# Varying a helical minibinder against an Oxalobacteraceae antitoxin

The surface this minibinder covers is a hydrophobic patch on the target's helices, bordered by arginines, acidic residues and loops. The target is an antitoxin Xre/MbcA/ParS-like toxin-binding domain-containing protein from Oxalobacteraceae, and the binder has 88 residues. All structures and binding effects here are computed, not measured.

Target sequence: MLVRESDTMPVFDRDFDSFLVFLNGETRRPAISPRSFARAFNFDLQSLAAAARVHRNTITRAPESESVQRYLRESVRVVRAAADVSHSIEKAIYWYRNHPIPTFDYKTGQQLISEGRTDDVVKYLQSLRQGFSG

Starting binder: HMLSPEYKEKLKIRLELLDEVTKAAKEVLELMDKPENAKKGFDLYMRVADLYSSMNNFEEKEIDEVIKESKKELDYIKKEIEKIKKSN

Co-folded model of the target and the binder:
Amino acid sequence: MLVRESDTMPVFDRDFDSFLVFLNGETRRPAISPRSFARAFNFDLQSLAAAARVHRNTITRAPESESVQRYLRESVRVVRAAADVSHSIEKAIYWYRNHPIPTFDYKTGQQLISEGRTDDVVKYLQSLRQGFSG
Amino acid sequence: HMLSPEYKEKLKIRLELLDEVTKAAKEVLELMDKPENAKKGFDLYMRVADLYSSMNNFEEKEIDEVIKESKKELDYIKKEIEKIKKSN
């Protein structure tokens, strides 16, 4: 019997309850664990710090600081909106990280969140879901 | 330096509100067990998380404003939880 390391991550698909529970990382508080977030979103801690525009020490020493938590929450909001379009949390995360959006100068959802433009990205995703592009 | 008795009382009020916020978070997650509640529950959970963070990230001079706004937001959240329960 072989156990692959990729099998240690749960597959969430459309199960946002399980996704939020995983992201909470056993804190027993309504907060997102940066470690759990990094695992789910395929960040290392240095890349996460860069994306959130904080020092890496802030993530390890003050994981519940507002600057860290705001970035994590906004990323989760974008992934939620993207999953309405993709019908998969995993596909939504991939899109968030990797898809350049032509109407936003080919920036990714992740880059736009780092720039404080979360609402613009969510509105864009909602317009795609409604199918007005025709 | 010693905290004033007045400020200590305000910190106690804040801690009681934080307990209520944590309880609200658990209730929202329980509501999300039903698929029909998933979207509203998710949005509401994110509001609870925002509230929790704001109550733990403030300066001492802001304590009166934090308490006031937290009570208002928590009341809204509790009402939304009840609406979801009634729509089932």
């Amino acid at each position: 019997m072989l156990v692959r390391e990729s099998d240690t991550m749960p597959v969430f698909d459309r199960d946002f309850d399980s996704f939020l529970v995983f992201l909470n990382g056993e804190t027993r508080r309504p907060a997102i664990s940066p470690r759990s977030f990094a695992r789910a979103f395929n960040f290392d801690l240095q890349s996460l710090a860069a994306a959130a525009r904080v020092h890496r020490n802030t993530i390890t020493r003050a994981p519940e600081s507002e600057s860290v938590q705001r970035y994590l929450r906004e990323s989760v909001r974008v992934v939620r909106a993207a999953a309405d379009v993709s019908h998969s949390i995993e596909k939504a995360i991939y899109w968030y990280r990797n898809h350049p959006i032509p109407t936003f100068d080919y920036k990714t959802g992740q880059q736009l969140i780092s720039e404080g433009r979360t609402d613009d990205v969510v509105k864009y995703l909602q317009s795609l879901r409604q199918g007005f592009s025709g | 330096h010693m905290l004033s008795p007045e400020y200590k009382e305000k910190l106690k009020i804040r801690l009681e509100l934080l307990d209520e916020v944590t309880k609200a978070a658990k209730e929202v997650l329980e509501l999300m067990d039903k698929p029909e509640n998933a979207k509203k529950g998710f949005d509401l959970y994110m509001r609870v998380a925002d509230l929790y963070s704001s109550m733990n990230n403030f300066e001492e001079k802001e304590i009166d404003e934090v308490i006031k706004e937290s009570k208002k937001e928590l009341d809204y959240i509790k009402k939304e939880i009840e609406k979801i329960k009634k729509s089932n």

Target residues F16, L20 and V76 form the patch, with D17, R73, R77, R80 and D84 around it. One target loop carries R29, P30, A31 and I32, and another carries E64, S65 and E66. The binder meets this surface mainly with helix 2, supported by helix 1.

Each candidate is made from the parent, the best design so far, and compared with it. Its mutations carry forward only if it becomes the new parent.

## 1. F42W/D50W

This pair in helix 2 is computed to be strongly unfavorable. In the parent, F42 rests against target F16, L20, V76 and R80, while D50 forms a salt bridge with target R73. The candidate cannot be placed reliably on the target. Crowding at 42 and loss of charge at 50 are both plausible causes.

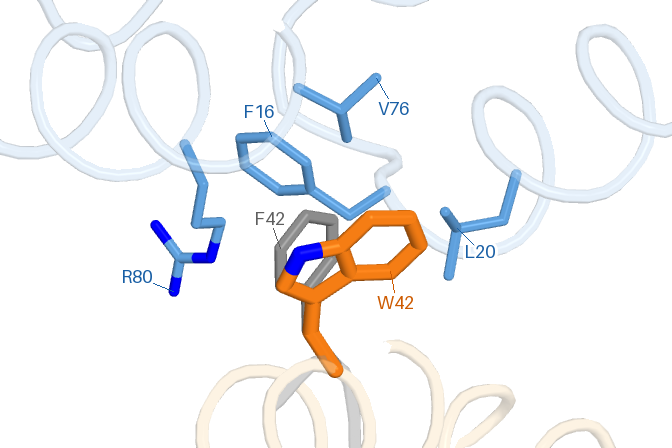
F42W overlaid on the parent's pose near target F16, L20, V76 and R80, with the old side chain gray, the new one orange and target residues blue. In every panel, a dashed line is a polar contact in that particular model; the text goes by what most predictions agree on, which may be fewer bonds.

## 2. N57F

On its own, N57F is computed to be highly unfavorable. Binder N57, in the loop after helix 2, lies against target E66 and hydrogen-bonds to its backbone. Phenylalanine is larger and its ring cannot make that bond, which may explain why no dependable binding arrangement emerges.

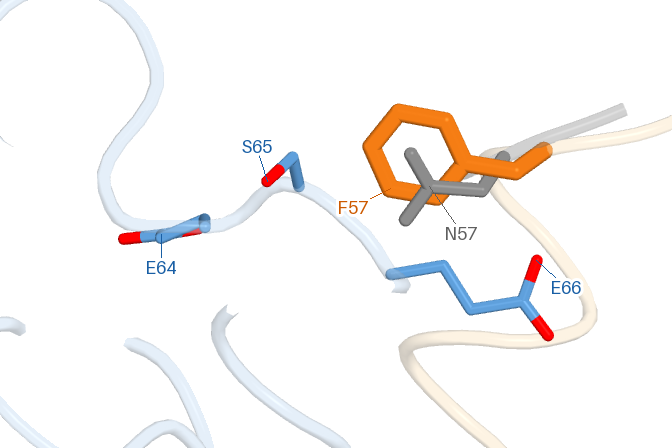
N57F beside target E64, S65 and E66.

## 3. D33K

The charge reversal D33K is computed to be favorable, and this candidate becomes the parent. D33, on binder helix 1, puts a negative charge near target D17. Lysine only grazes D17, so relief of repulsion is a likelier explanation than a strong new pairing. Elsewhere, binder Y52 gains a hydrogen bond to target R29 and contact with A31, and binder S53 gains a hydrogen bond to target R73.

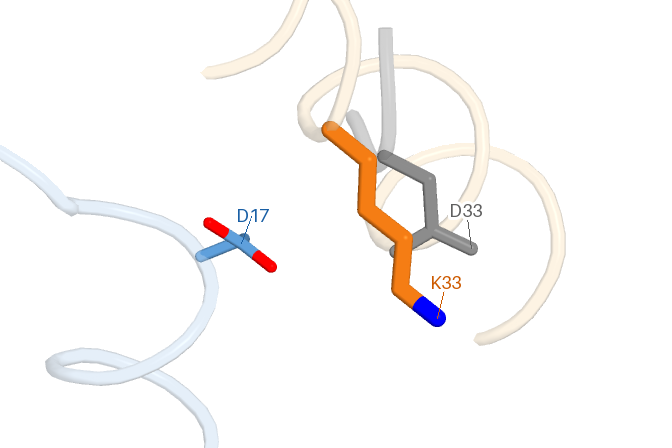
D33K beside target D17.

## 4. F42W/S53A

F42W/S53A is computed to be strongly unfavorable. Tryptophan reaches the same target residues as phenylalanine, but alanine gives up the serine's hydrogen bonds to target E66 and R73. Binder D50, Y52 and N57 also lose contacts. The larger ring may displace helix 2, or the missing hydroxyl may loosen its far end; the pair cannot separate these effects.

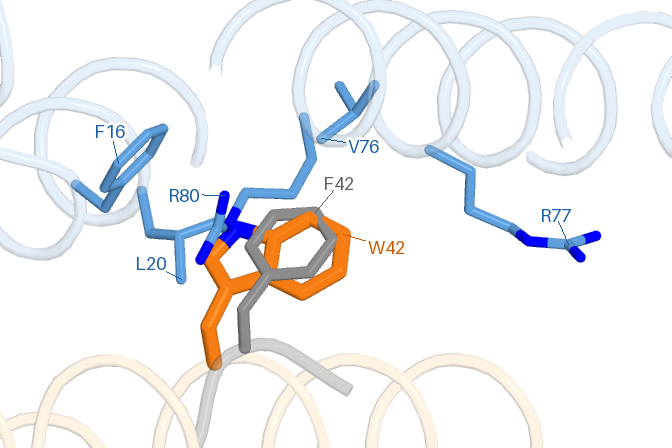
F42W among target F16, L20, V76, R77 and R80.

## 5. S53N/S87K

The combination S53N/S87K is computed to be neutral. Asparagine exchanges the hydrogen bonds to target E66 and R73 for one to the E64 backbone, and leans on Q69 and R73. One set of polar contacts seems to substitute for another. Position 87, on binder helix 3, makes no lasting target contact with either side chain.

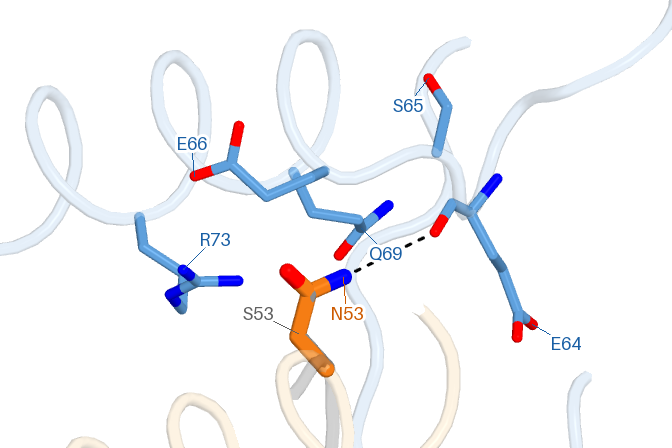
S53N with target E64, S65, E66, Q69 and R73.

## 6. M32L

M32L is computed to be unfavorable by a wide margin. From helix 1, methionine reaches target F16, D17 and L20, whereas leucine retains only D17. Binder L29, Y45 and Y52 lose packing too. Both side chains are hydrophobic, but the shorter, branched leucine apparently cannot follow methionine's path onto the patch.

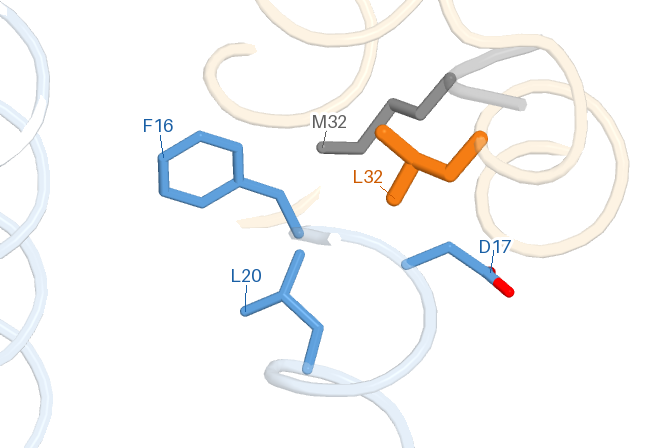
M32L facing target F16, D17 and L20.

## 7. A49I/Y52W

Together, these helix 2 mutations are computed to be unfavorable. Isoleucine meets target I32 and R73, where alanine makes little contact. Tryptophan stays against target R29 and P30 but lacks the tyrosine's hydrogen bond to R29 and its contact with A31. Binder Y45 and N57 lose hydrogen bonds as well, suggesting that enlarging both neighbors disturbs the fit.

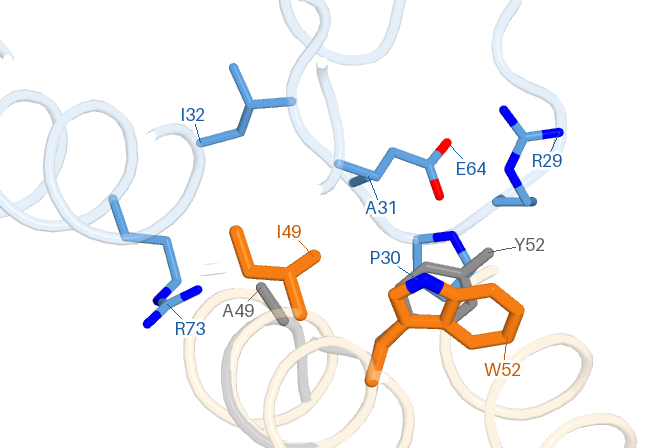
A49I and Y52W with target R29, P30, A31, I32, E64 and R73.

## 8. D50P/Y52H

For D50P/Y52H, the effect is computed to be strongly unfavorable. In the parent, D50 pairs with target R73 and R77, and Y52 covers the target loop from R29 to A31. The candidate yields no trustworthy complex. Proline removes the charge and tends to break helices, making it a reasonable suspect, though histidine may contribute.

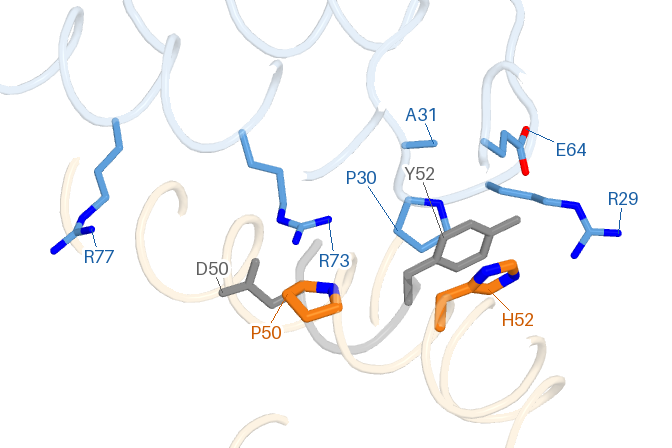
D50P and Y52H with target R29, P30, A31, E64, R73 and R77.

## 9. Y45Q

The single mutation Y45Q is computed to be very unfavorable. This helix 2 tyrosine spans target L20 and P30 and hydrogen-bonds to N24. With glutamine, the binder's placement becomes uncertain. Glutamine can still form hydrogen bonds, so the broad aromatic surface is probably what is missed.

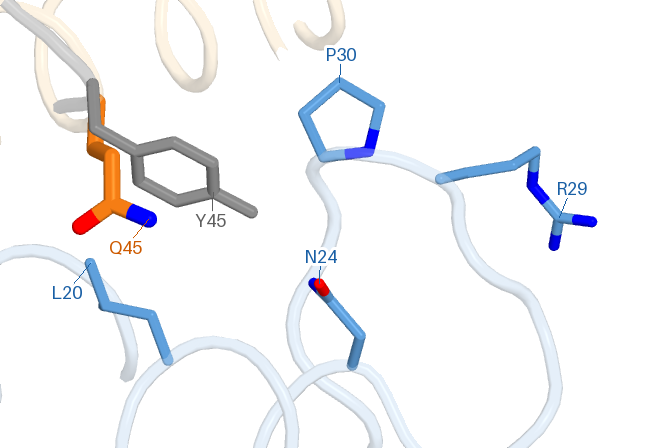
Y45Q overlaid on the parent's pose near target L20, N24, R29 and P30.

## 10. K39V/A49L

This candidate is computed to be about level with the parent. On helix 2, leucine reaches target P30, A31, I32 and R73, while valine forfeits the lysine's salt bridge to target D84, along with a like-charge approach to R129. Binder Y45 and Y52 lose hydrogen bonds. The added packing and the polar losses may cancel.

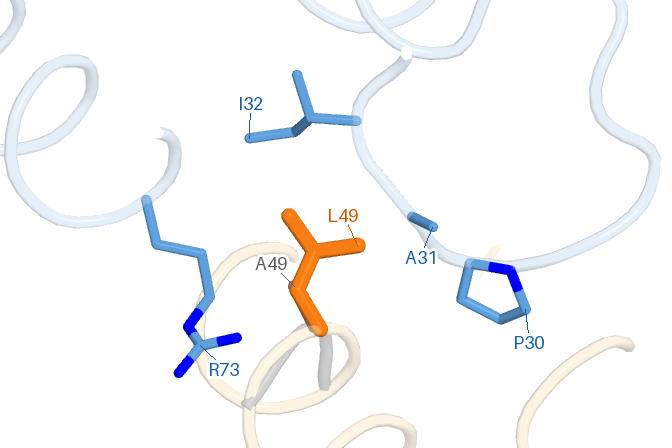
A49L among target P30, A31, I32 and R73.

## 11. L15D/A38E

L15D/A38E is computed to be favorable, and both mutations carry forward. Neither original residue touches the target consistently. On helix 2, E38 now lies against target F16 and forms a salt bridge with R80, while D15 on helix 1 still has no steady contact. Binder S53 loses its bond to target R73. The contacts point to position 38 as the source of the gain, although it is not tested alone.

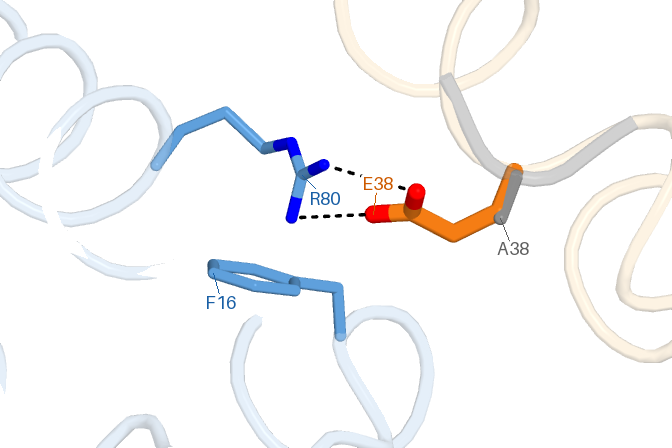
A38E beside target F16 and R80.

## 12. A49L/Y52V

The pair A49L/Y52V is computed to be favorable and gives the next parent. Leucine fills the space by target P30, A31, I32 and R73. Valine keeps only target P30, giving up the tyrosine's hydrogen bonds to R29 and E64, and binder Y45 loses target N24 and P30. However, helix 1 now engages the loop: binder L18 and D19 meet target R29, the latter through a salt bridge, and binder T22 meets target P30.

A49L brings no net gain in candidate 10, so a smaller neighbor at 52 may be what lets it help. Other differences between those candidates leave this uncertain.

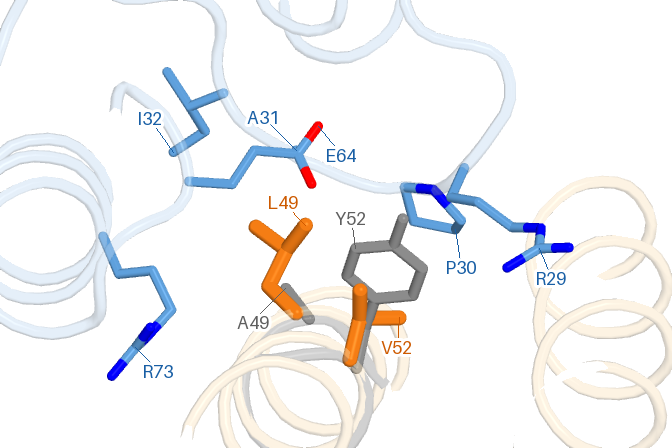
A49L and Y52V with target R29, P30, A31, I32, E64 and R73.

## 13. D15W/E38L

D15W/E38L is computed to make little difference. Leucine loses the salt bridge but remains against target F16 and R80, and binder W15 gains a backbone hydrogen bond with target R29. Covering this spot may matter more than the charge at 38, or new helix 1 bonds to target R29 may compensate.

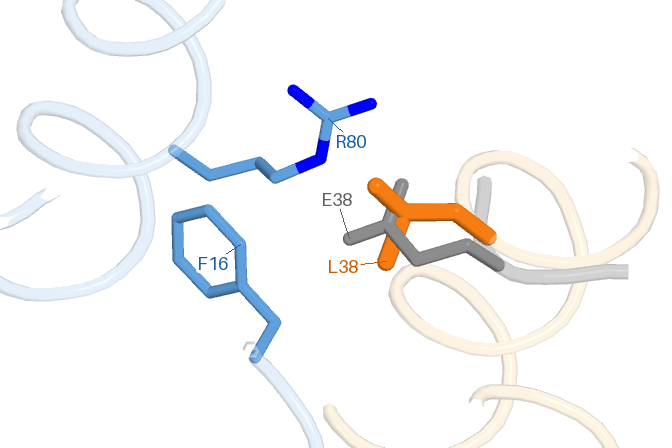
E38L beside target F16 and R80.

## 14. D15E/T22E

These helix 1 mutations are computed to be neutral. In the parent, D15 only brushes target R29 and T22 rests on target P30. Both glutamates form salt bridges with that arginine, and the proline contact persists. Exposed charge pairs compete with water and restrict flexible side chains, which may be why they add no clear benefit.

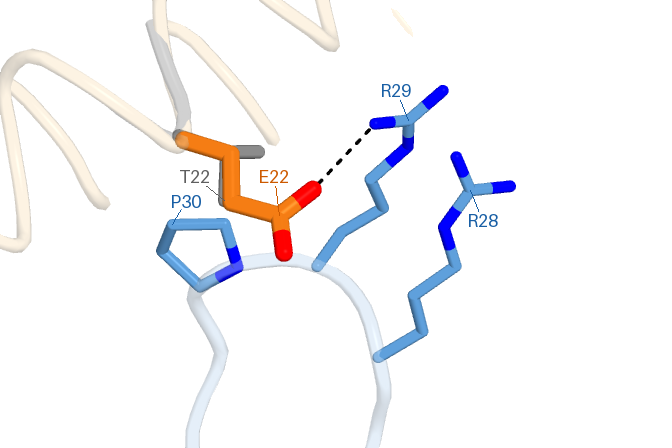
T22E near target R28, R29 and P30.

## 15. L49R

L49R is computed to be unfavorable. Arginine keeps the leucine's contacts with target P30, I32 and R73, loses A31, and hydrogen-bonds to N24 and the L20 backbone. Those bonds probably fail to repay the cost of placing a positive charge in a largely nonpolar site beside target R73.

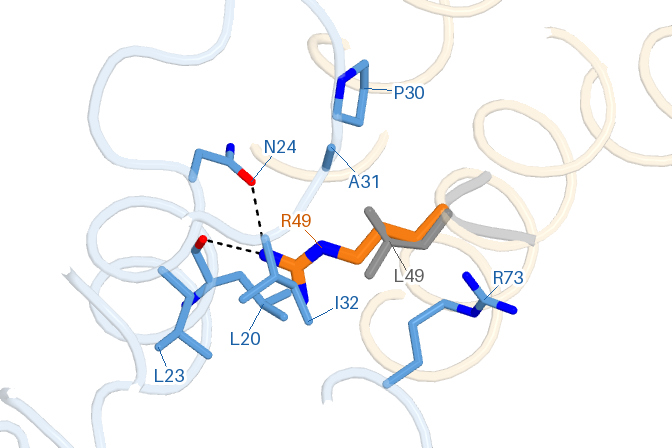
L49R among target L20, L23, N24, P30, A31, I32 and R73.

## 16. N56S

With N56S, binding is computed to be essentially unchanged. Asparagine, at the end of helix 2, hydrogen-bonds to target E64, whereas serine makes no persistent contact. This peripheral bond appears dispensable.

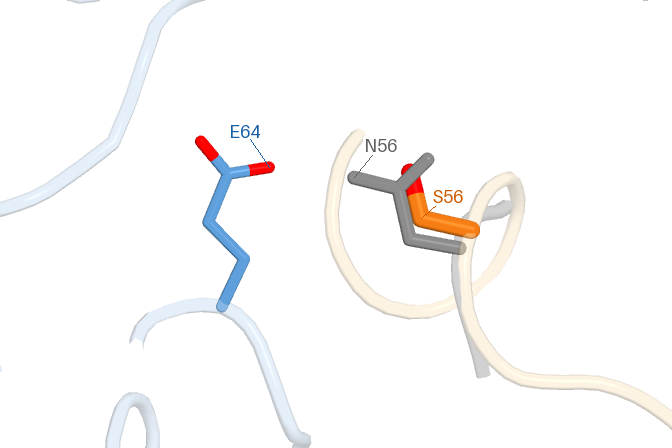
N56S near target E64.

## 17. E38W

The mutation E38W is computed to be neutral. Tryptophan gives up the salt bridge to target R80 but lies across F16, R80 and D84. Binder D43 picks up a salt bridge to target R80, while binder M46 and N56 lose contacts. As in candidate 13, position 38 seems to accept varied side chains that reach the target.

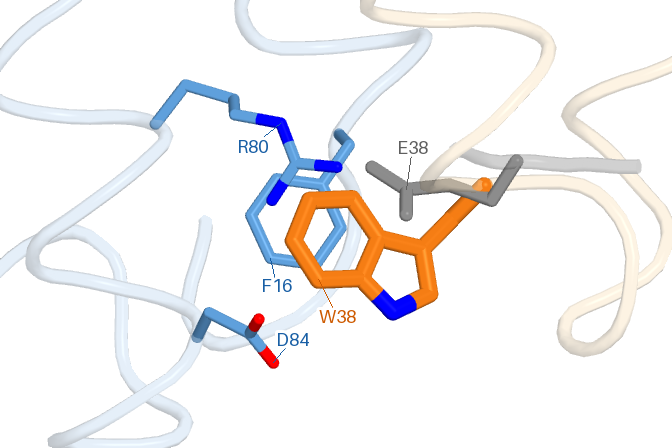
E38W with target F16, R80 and D84.

## 18. L49M

L49M is computed to be on a par with the parent. Methionine touches target P30, A31, I32 and R73 just as leucine does. Unlike at binder position 32, these side chains appear interchangeable here, so how conservative a mutation is depends on its site.

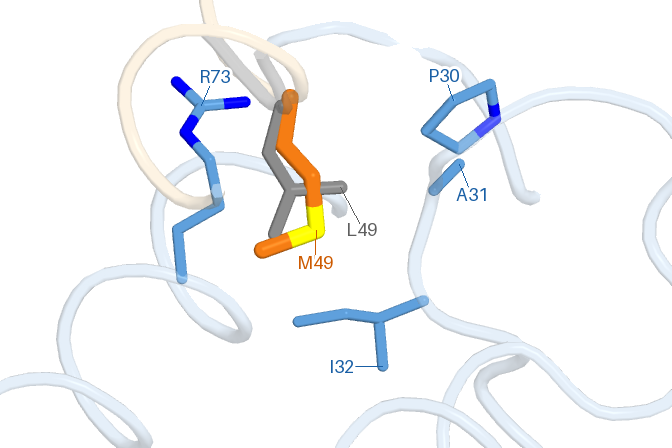
L49M among target P30, A31, I32 and R73.

## 19. V52P/S53K

V52P/S53K is computed to be strongly unfavorable. Proline retains little of the valine's contact with target P30 and may distort helix 2. Lysine touches target E66 without the serine's hydrogen bond and brings a positive charge close to target R73. Binder L29, D50 and N56 also lose contacts. Either mutation could be responsible.

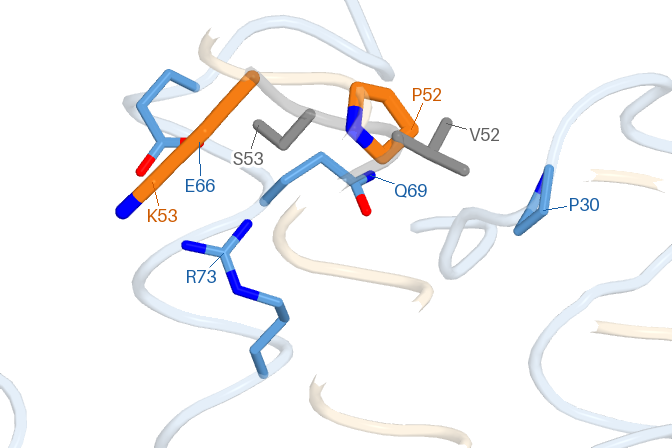
V52P and S53K with target P30, E66, Q69 and R73.

## The resulting design

The best design is candidate 12, which carries L15D/D33K/A38E/A49L/Y52V. It is computed to be far more favorable than the start, and its interface is modelled with confidence.

Final binder: HMLSPEYKEKLKIRDELLDEVTKAAKEVLELMKKPENEKKGFDLYMRVLDLVSSMNNFEEKEIDEVIKESKKELDYIKKEIEKIKKSN

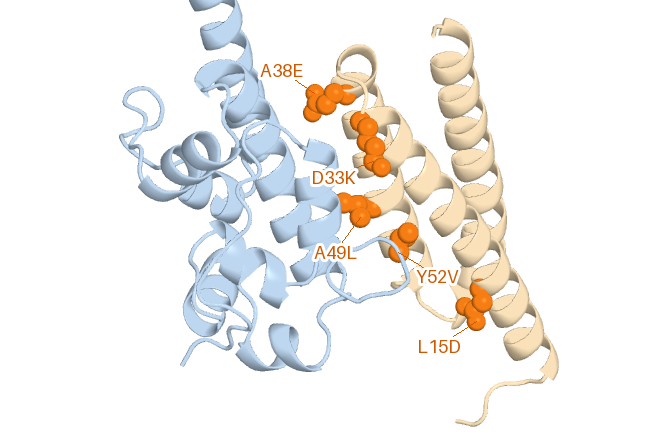
The whole final complex, with the target pale blue, the binder pale orange and side chains that differ from the start as orange spheres.

## What this target wants from a binder

The predictions favor a closely fitted hydrophobic center, with binder M32, F42 and Y45 over the patch formed by target F16, L20 and V76. Single mutations support methionine's reach at 32 and an aromatic ring at 45. The case for phenylalanine at 42 is less direct, since tryptophan is only tried in pairs. At the target's P30 loop, they favor leucine or methionine at binder position 49 together with a small valine at 52.

Around the rim, the predictions favor side chains that suit the local charge: lysine rather than aspartate at 33 near target D17, a retained aspartate at 50 facing target R73, and a residue at 38 long enough to reach target F16 and R80, whether glutamate, leucine or tryptophan. Along the target's E64 to E66 loop, they favor compact hydrogen-bonding residues, with serine or asparagine at 53 and asparagine at 57.

The computed outcomes argue against arginine at 49, phenylalanine at 57 and enlarging 49 and 52 together. From paired mutations, they also caution against proline within helix 2 and alanine or lysine at 53. Extra salt bridges to target R29 bring no predicted gain, so a new contact is best weighed against what it costs to form.